Interviewer: The target is an Lrp/AsnC family transcriptional regulator from Thermoprotei.

Target sequence: MRPEETEPFIKIAAASFIVSTPSGGDKIVAYVILVVEVGREYEVLRKLLEMDVVSEAHVVYGEFDVITKLEVGNLEELEEAVMNIRRIPGVIRSSTLISA

Starting minibinder: GYVLLAKDENNRTYIGFAESLSEAEVLAEIARSIKGRPVEIYIKEVSDETMRELREILRSGKSPREVYREMFELVFLQ

The predicted pose of the binder on its target:
């Protein structure tokens, strides 16, 4: 059962997201959380899923609105990807965790 | 802004950037959820000038390990 509310859904989604998609080869993995304009969450999600570097993306409930996992070849590619994400219409701000 | 630096028992490094403490704590929770156990997590608020220096290190073309080391020295060592 998947209730639509609350912080437990975010934790479950994040844990599943991390465990089910292990890093392959020499890729850099990053997690970006986004705050987006009300009502534009799925529009932003679609744009994220069009990006080759995005391996997963989810709309969530809680302190932020979208979480996405990126896989890139180097930190320069990551910087470019984050800049492109911030330019998606509806994205208010982002925070990034880089796992290398 | 806030910087998060962490390293686990398997020498995996984590580097986070957040605009608020609550977002930094979410990043820390994500880091704790990744396989391999983080051994230490460091979060510190830094000035805009320091944040610019950190982003320059990130764009330097250096390896993630070298980037982590330089950021840690800049923010947490004297």
């Amino acid at each position: 059962m998947r209730p639509e509310e609350t912080e437990p859904f975010i934790k479950i989604a994040a844990a599943s997201f991390i465990v089910s998609t292990p890093s392959g080869g020499d890729k850099i993995v990053a997690y970006v959380i986004l705050v987006v304009e009300v009502g534009r969450e799925y529009e932003v999600l679609r744009k994220l899923l069009e990006m080759d570097v995005v391996s997963e993306a989810h709309v969530v409930y809680g302190e932020f609105d979208v979480i996405t996992k990126l896989e890139v070849g180097n930190l320069e590619e990551l910087e470019e990807a984050v800049m492109n994400i911030r330019r998606i219409p509806g994205v208010i701000r982002s925070s990034t965790l880089i796992s290398a | 802004g806030y910087v998060l630096l962490a390293k686990d028992e398997n020498n995996r490094t984590y580097i986070g950037f957040a605009e608020s403490l609550s977002e930094a704590e979410v990043l820390a929770e994500i880091a704790r959820s990744i396989k391999g156990r983080p051994v230490e997590i460091y979060i510190k608020e830094v000035s805009d000038e320091t944040m610019r220096e950190l982003r320059e290190i990130l764009r330097s073309g250096k390896s993630p390990r070298e980037v982590y080391r330089e950021m840690f020295e800049l923010v947490f060592l004297q």

Designer: Every structure and outcome here is computed, and none has been confirmed by experiment.

Interviewer: The first design is I15→V/L58→V. The binder's I15, on its second strand, pairs backbones with target I98 and rests against it, while L58, on its second helix, meets target L75 and I98. Is it correct that this is predicted to outperform the starting binder?

Designer: Incorrect; it falls far short, with no reliable binding arrangement. Both swaps shorten hydrophobic side chains around target I98, which may loosen the fit, but their effects can't be separated.

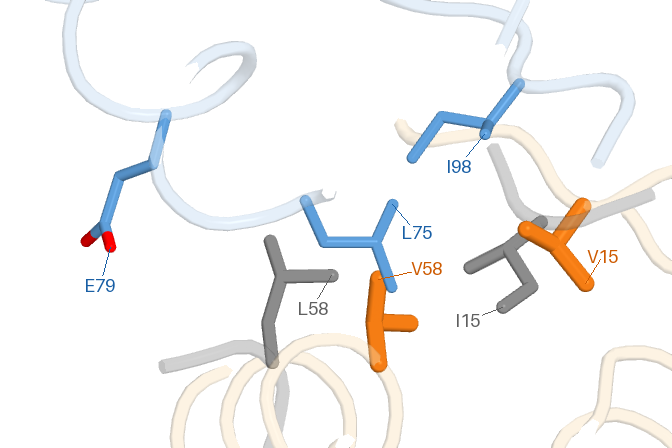
I15→V/L58→V near target L75, E79 and I98, with old side chains gray, new ones orange and target residues blue. Here and below, any dashes link polar atoms that lie close in one sampled model; some don't hold up in repeat predictions, and the text doesn't count them.

Interviewer: Take L4→I/Y14→I. The binder's L4, on the first strand, grazes target L97, and Y14, on the second, lies against target S99. Weaker or stronger in the prediction?

Designer: Much weaker, and its placement is uncertain. Losing tyrosine's broad ring could matter, as could the altered branching at position 4.

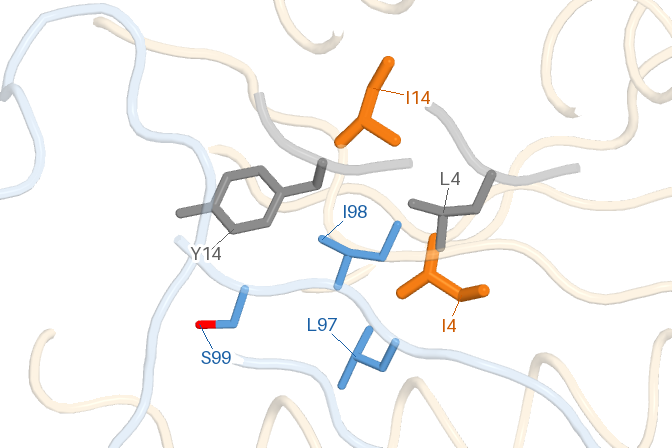
L4→I/Y14→I beside target L97, I98 and S99.

Interviewer: The binder's A28, in the first helix, has no lasting contact with the target. Is A28→Y expected to increase affinity?

Designer: No; a large decrease is expected, and no dependable complex emerges. Perhaps the ring crowds the binder's own fold where alanine's methyl fits.

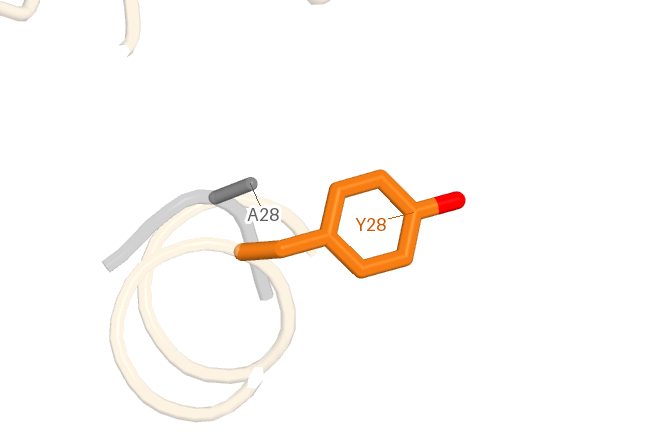
A28→Y, with no target residue close enough to draw.

Interviewer: The binder's P64, in the third helix, touches target I28, L75 and A100. Going by the prediction, would I regret ordering P64→E?

Designer: Not really; predicted binding is about unchanged. Glutamate keeps only the A100 contact, so the others seem dispensable in this design. The starting binder remains the incumbent, our best so far.

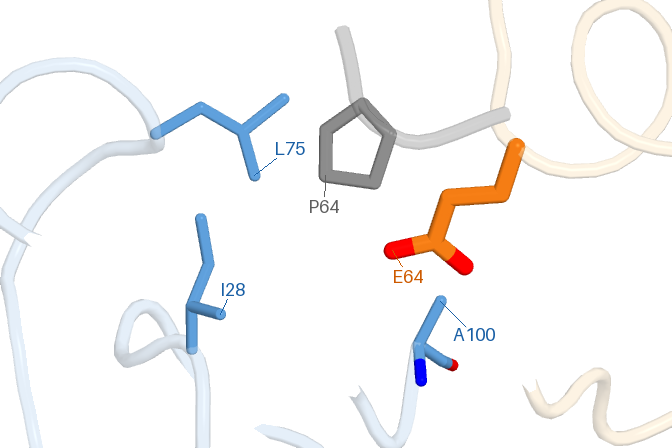
P64→E near target I28, L75 and A100.

Interviewer: Does L58→Y, replacing the binder leucine that meets target L75 and I98, improve predicted recognition?

Designer: No, it worsens, and the binder has no convincing placement. Tyrosine may be too bulky and rigid for a spot that accommodates leucine.

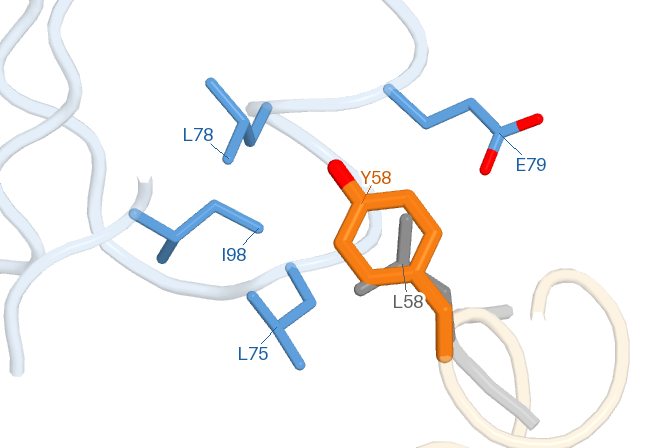
L58→Y among target L75, L78, E79 and I98.

Interviewer: Consider E23→D/R55→H. The binder's E23, in the first helix, touches target I33, salt-bridges to R93 and hydrogen-bonds to S95. Its R55, in the second helix, makes no consistent contact. Is it correct that this is predicted to beat the incumbent?

Designer: Correct; it becomes the new incumbent. D23 keeps the salt bridge and hydrogen bond but leaves I33, and H55 brushes target E79. Binder R12 loses its hydrogen bond to target S99. The shorter acid may hold its charge in place with less flexibility, though either swap could be responsible.

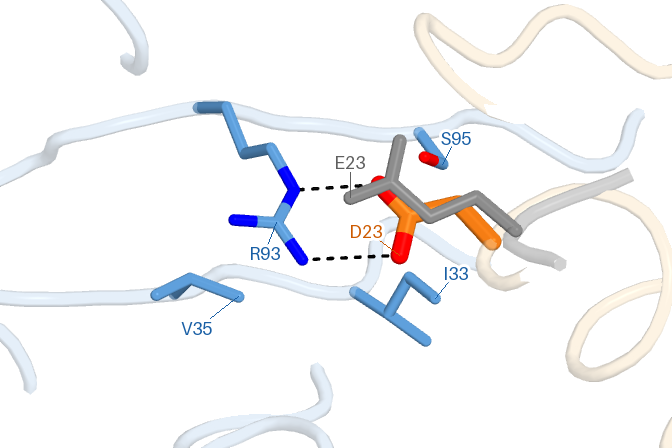
E23→D near target I33, V35, R93 and S95.

Interviewer: S22→Y/L27→Q alters the binder's first helix. S22 skims target E63, while L27 lies across the target's sheet at I33, S95, T96 and L97. Is predicted binding weaker or stronger?

Designer: Far weaker, with no trustworthy docking. Burying a polar amide in place of leucine is plausibly costly, but the tyrosine could contribute too.

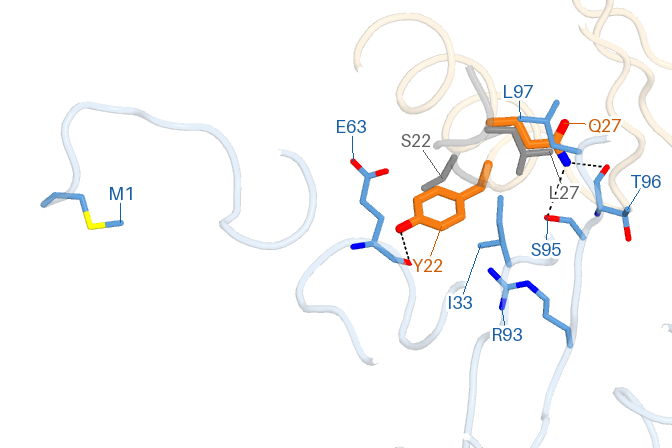
S22→Y/L27→Q near target I33, E63, S95, T96 and L97.

Interviewer: The binder's I43, on the third strand, makes no regular contact with the target. Is I43→L expected to raise affinity?

Designer: Yes, an increase is expected, and the swap is carried forward. L43 doesn't engage the target either, though binder R12 regains its hydrogen bond to target S99. A subtle adjustment within the binder is possible; direct contacts don't explain the gain.

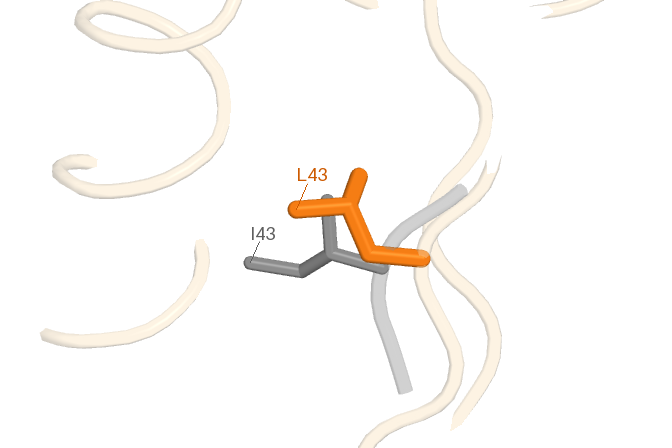
I43→L, with no target residue near enough to show.

Interviewer: The binder's A18, on the second strand, only just reaches target S95. Would the prediction make me regret ordering A18→H?

Designer: Probably; modelled binding gets much worse, and the complex is poorly defined. There may be little room for a ring so close to the paired strands.

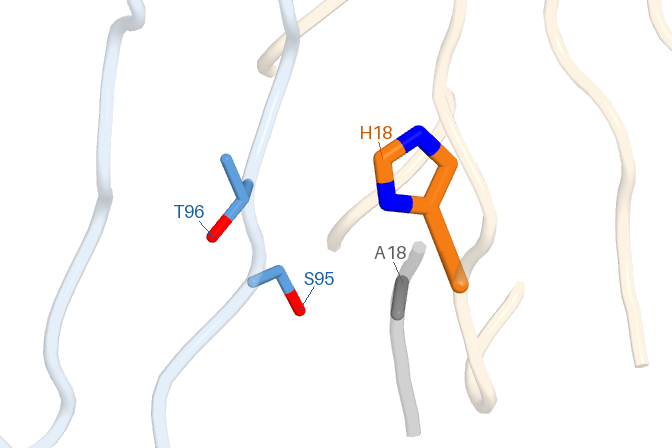
A18→H beside target S95 and T96.

Interviewer: The binder's I34, in a loop, leans on target Y31. Does I34→K improve computed recognition?

Designer: No, it worsens sharply. Yet lysine still touches Y31, hydrogen-bonds to it and adds a salt bridge to target E7. Binder E19 and D23 gain hydrogen bonds to target S95, while binder R12 loses target S99 and binder V26 loses target E63. My inference is that the new polar contacts can't replace a compact hydrophobic group against Y31's ring.

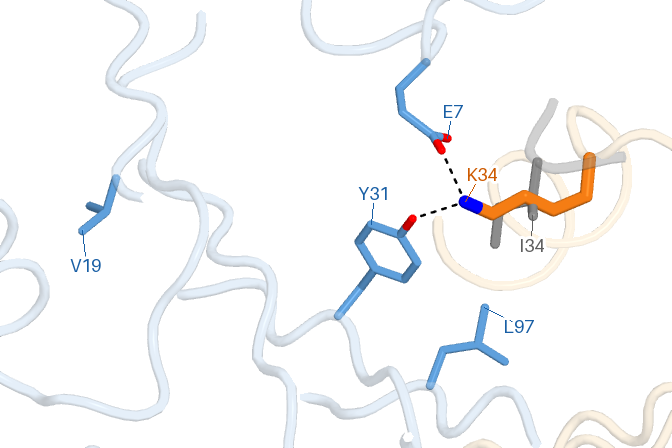
I34→K near target E7, V19, Y31 and L97.

Interviewer: In E19→D/L27→Q, the binder's loop residue E19 starts out salt-bridged to target R86, and L27 covers target I33, S95 and T96. Is it correct that the variant is predicted to outperform the incumbent?

Designer: Incorrect; it underperforms badly and has no clear docking position. Glutamine at 27 is again suspect, but it isn't isolated, and aspartate may be too short to reach R86.

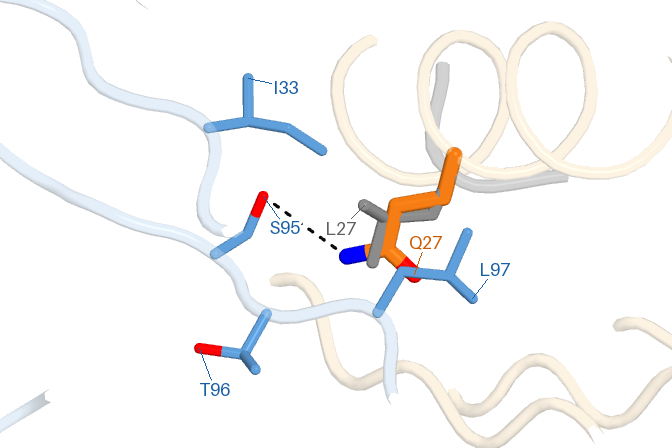
L27→Q against target I33, S95, T96 and L97.

Interviewer: A28→Y returns on the current incumbent, where the binder's alanine still has no persistent target contact. Weaker or stronger, as modelled?

Designer: Much weaker. Tyrosine finds no steady partner on the target, while binder R12 loses its bond to target S99 and binder L58 leaves target E79. That fits an indirect disturbance, perhaps of how the first helix sits.

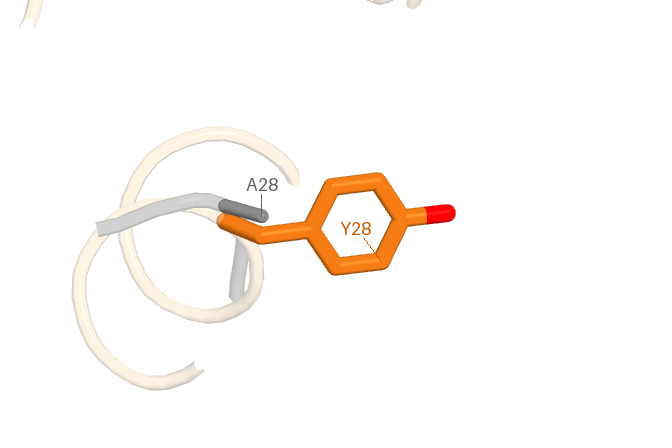
A28→Y, without any target residue in drawing range.

Interviewer: L27→S changes only the binder leucine over target I33, S95 and T96. Is affinity expected to rise?

Designer: No; a steep drop is expected, with no credible bound arrangement. Small, polar serine probably leaves that patch uncovered. Together with the glutamine designs, this suggests the position needs hydrophobic bulk.

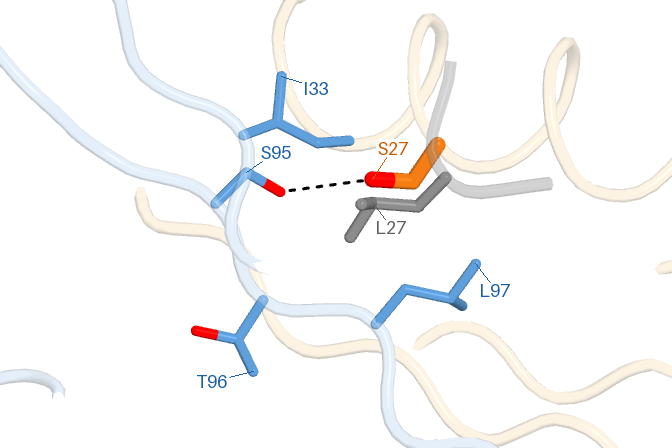
L27→S facing target I33, S95, T96 and L97.

Interviewer: What about V26→S/L58→E? The binder's V26, in the first helix, meets target I33, E63 and F64, and L58 meets target L75, E79 and I98. Is that an order I'd regret, on predicted binding?

Designer: Probably; it gets far worse, and the binder can't be placed with confidence. Both swaps remove hydrophobic surface, and glutamate could also repel target E79. Neither can be singled out.

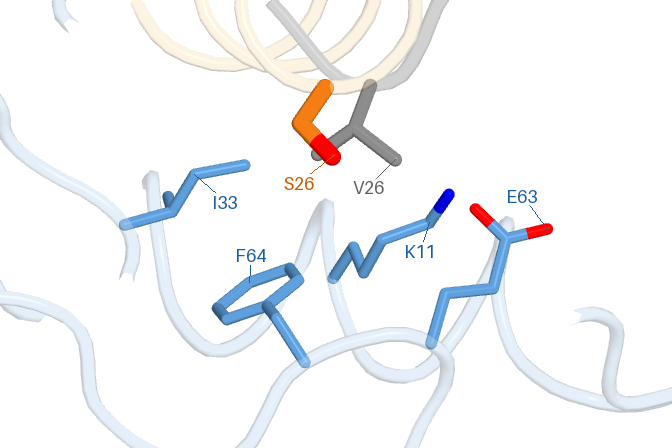
V26→S laid onto the earlier design's pose, near target K11, I33, E63 and F64.

Interviewer: In the incumbent, the binder's P64 touches only target A100. Does P64→Q improve predicted recognition?

Designer: No, it worsens greatly. Glutamine reaches target I28 and L75 instead, and the binder shifts. Its H55 gains a hydrogen bond to target E79 and its Y68 meets target A100. However, binder R12 and T13 lose hydrogen bonds to target S99 and A100, and binder I15's side chain leaves target I98. The shift may be what costs it, since polar glutamate was tolerated here in the starting binder.

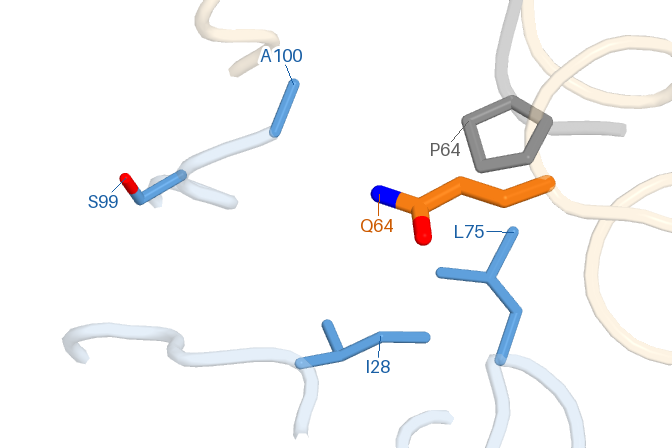
P64→Q near target I28, L75, S99 and A100.

Interviewer: H55→E/P64→I replaces the binder's histidine that grazes target E79 and its proline beside target A100. Is it correct that this is predicted to bind better than the incumbent?

Designer: Incorrect; it does far worse. I64 keeps the A100 contact, E55 has no stable partner, and the binder moves, parting its R12 from target S99 and its L58 from target E79. Repulsion between E55 and E79 is plausible, but isoleucine may also fit poorly.

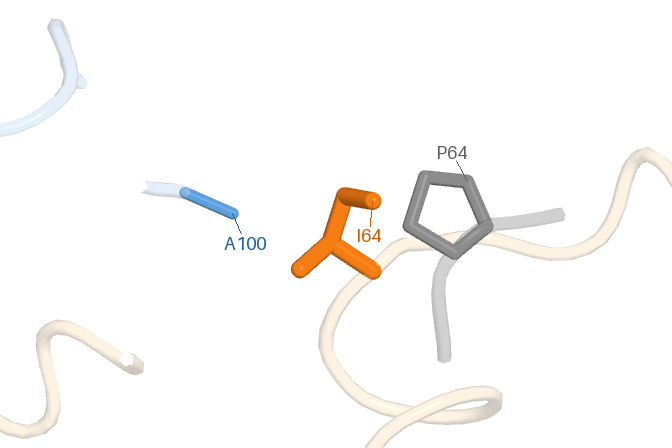
P64→I next to target A100.

Interviewer: A18→T changes the binder alanine that lightly touches target S95. Is the prediction weaker or stronger?

Designer: Far weaker. Threonine presses against S95 and hydrogen-bonds to it, while binder L58 loses touch with target E79. As with histidine, the extra bulk may be hard to accommodate, even with a hydrogen bond in return.

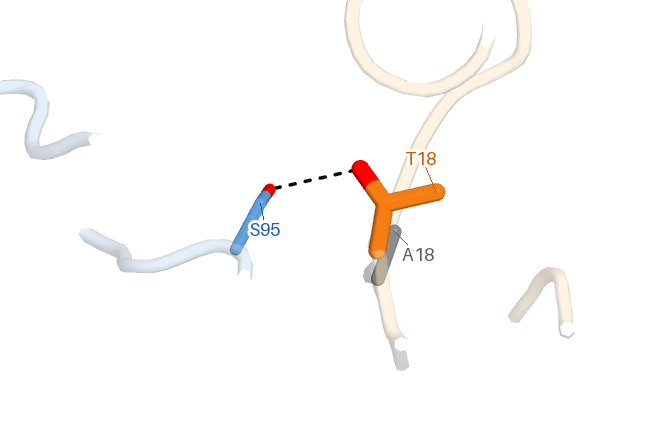
A18→T beside target S95.

Interviewer: The binder's D23 forms a salt bridge with target R93. Is D23→N expected to increase affinity?

Designer: No; a decrease is expected. Asparagine touches target I33 but loses the salt bridge. Binder E19 gains a backbone hydrogen bond to target S95, and binder V26 leaves target E63. The two side chains are nearly the same size, so charge is the likely difference.

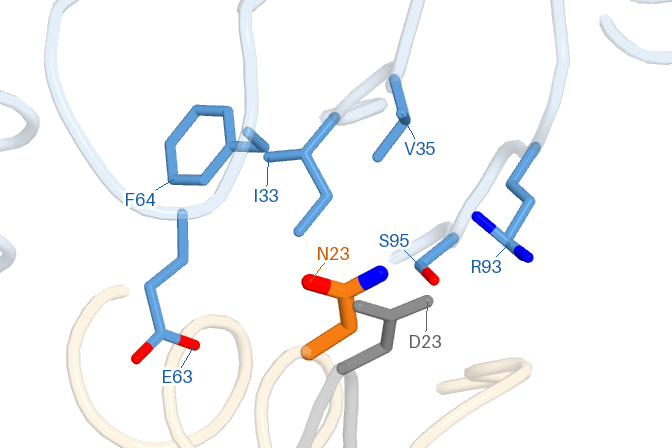
D23→N near target I33, R93 and S95.

Interviewer: P64→V replaces the binder proline resting on target A100. Judging by the prediction, would I regret ordering it?

Designer: No, predicted binding improves, and this becomes the incumbent. Valine contacts target I28, L75 and A100 together, and binder Y14 gains target L97. That comes despite binder R12 and T13 losing hydrogen bonds to target S99 and A100, and binder V26 leaving target E63. Valine's compact shape probably suits this nonpolar corner. Hydrophobicity alone may not suffice, given the isoleucine design, although that also carried H55→E.

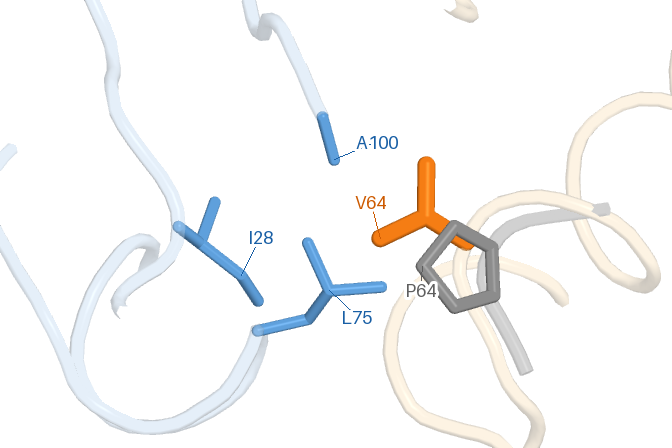
P64→V among target I28, L75 and A100.

Interviewer: Which design is best overall?

Designer: The one carrying E23→D/I43→L/R55→H/P64→V. It is predicted to bind far better than the starting binder, and its interface is modelled with confidence.

Final sequence: GYVLLAKDENNRTYIGFAESLSDAEVLAEIARSIKGRPVEIYLKEVSDETMRELHEILRSGKSVREVYREMFELVFLQ

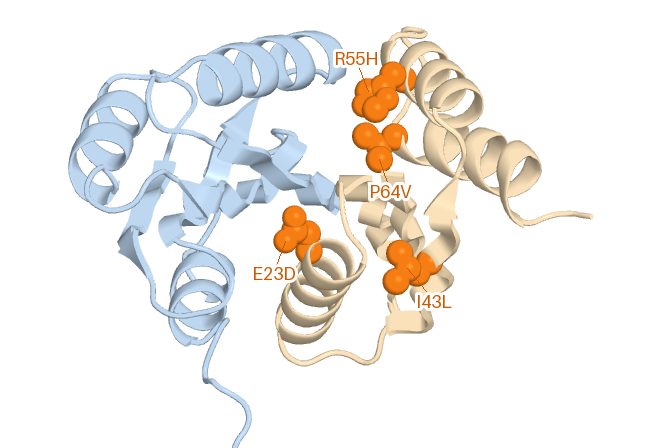
The whole final complex, with the target pale blue, the binder pale orange and side chains that differ from the start as orange spheres.

Interviewer: What does this target want from a binder?

Designer: The predictions favor a strand that extends its sheet, with binder T13, I15 and F17 pairing backbones with target A100, I98 and T96. Hydrophobic side chains surround that pairing. Binder V26, L27, I30 and I34 cover the face around target Y31, I33 and L97, with single swaps supporting leucine at 27 and isoleucine at 34. On the other side, they favor leucine at 58 against target L75 and I98, and compact valine at 64 against target I28, L75 and A100.

They also favor an acid at binder position 23, opposite target R93. Binder E19 and R59 form salt bridges to target R86 and E79, though neither is tested alone. Away from the interface, leucine is preferred to isoleucine at 43.

The predictions argue against enlarging the binder's A18 or A28, putting polar residues at 27 or 34, tyrosine at 58 or glutamine at 64, and removing the charge at 23. An added hydrogen bond or salt bridge is not enough by itself: in these models, side chains that fit their space seem to matter more.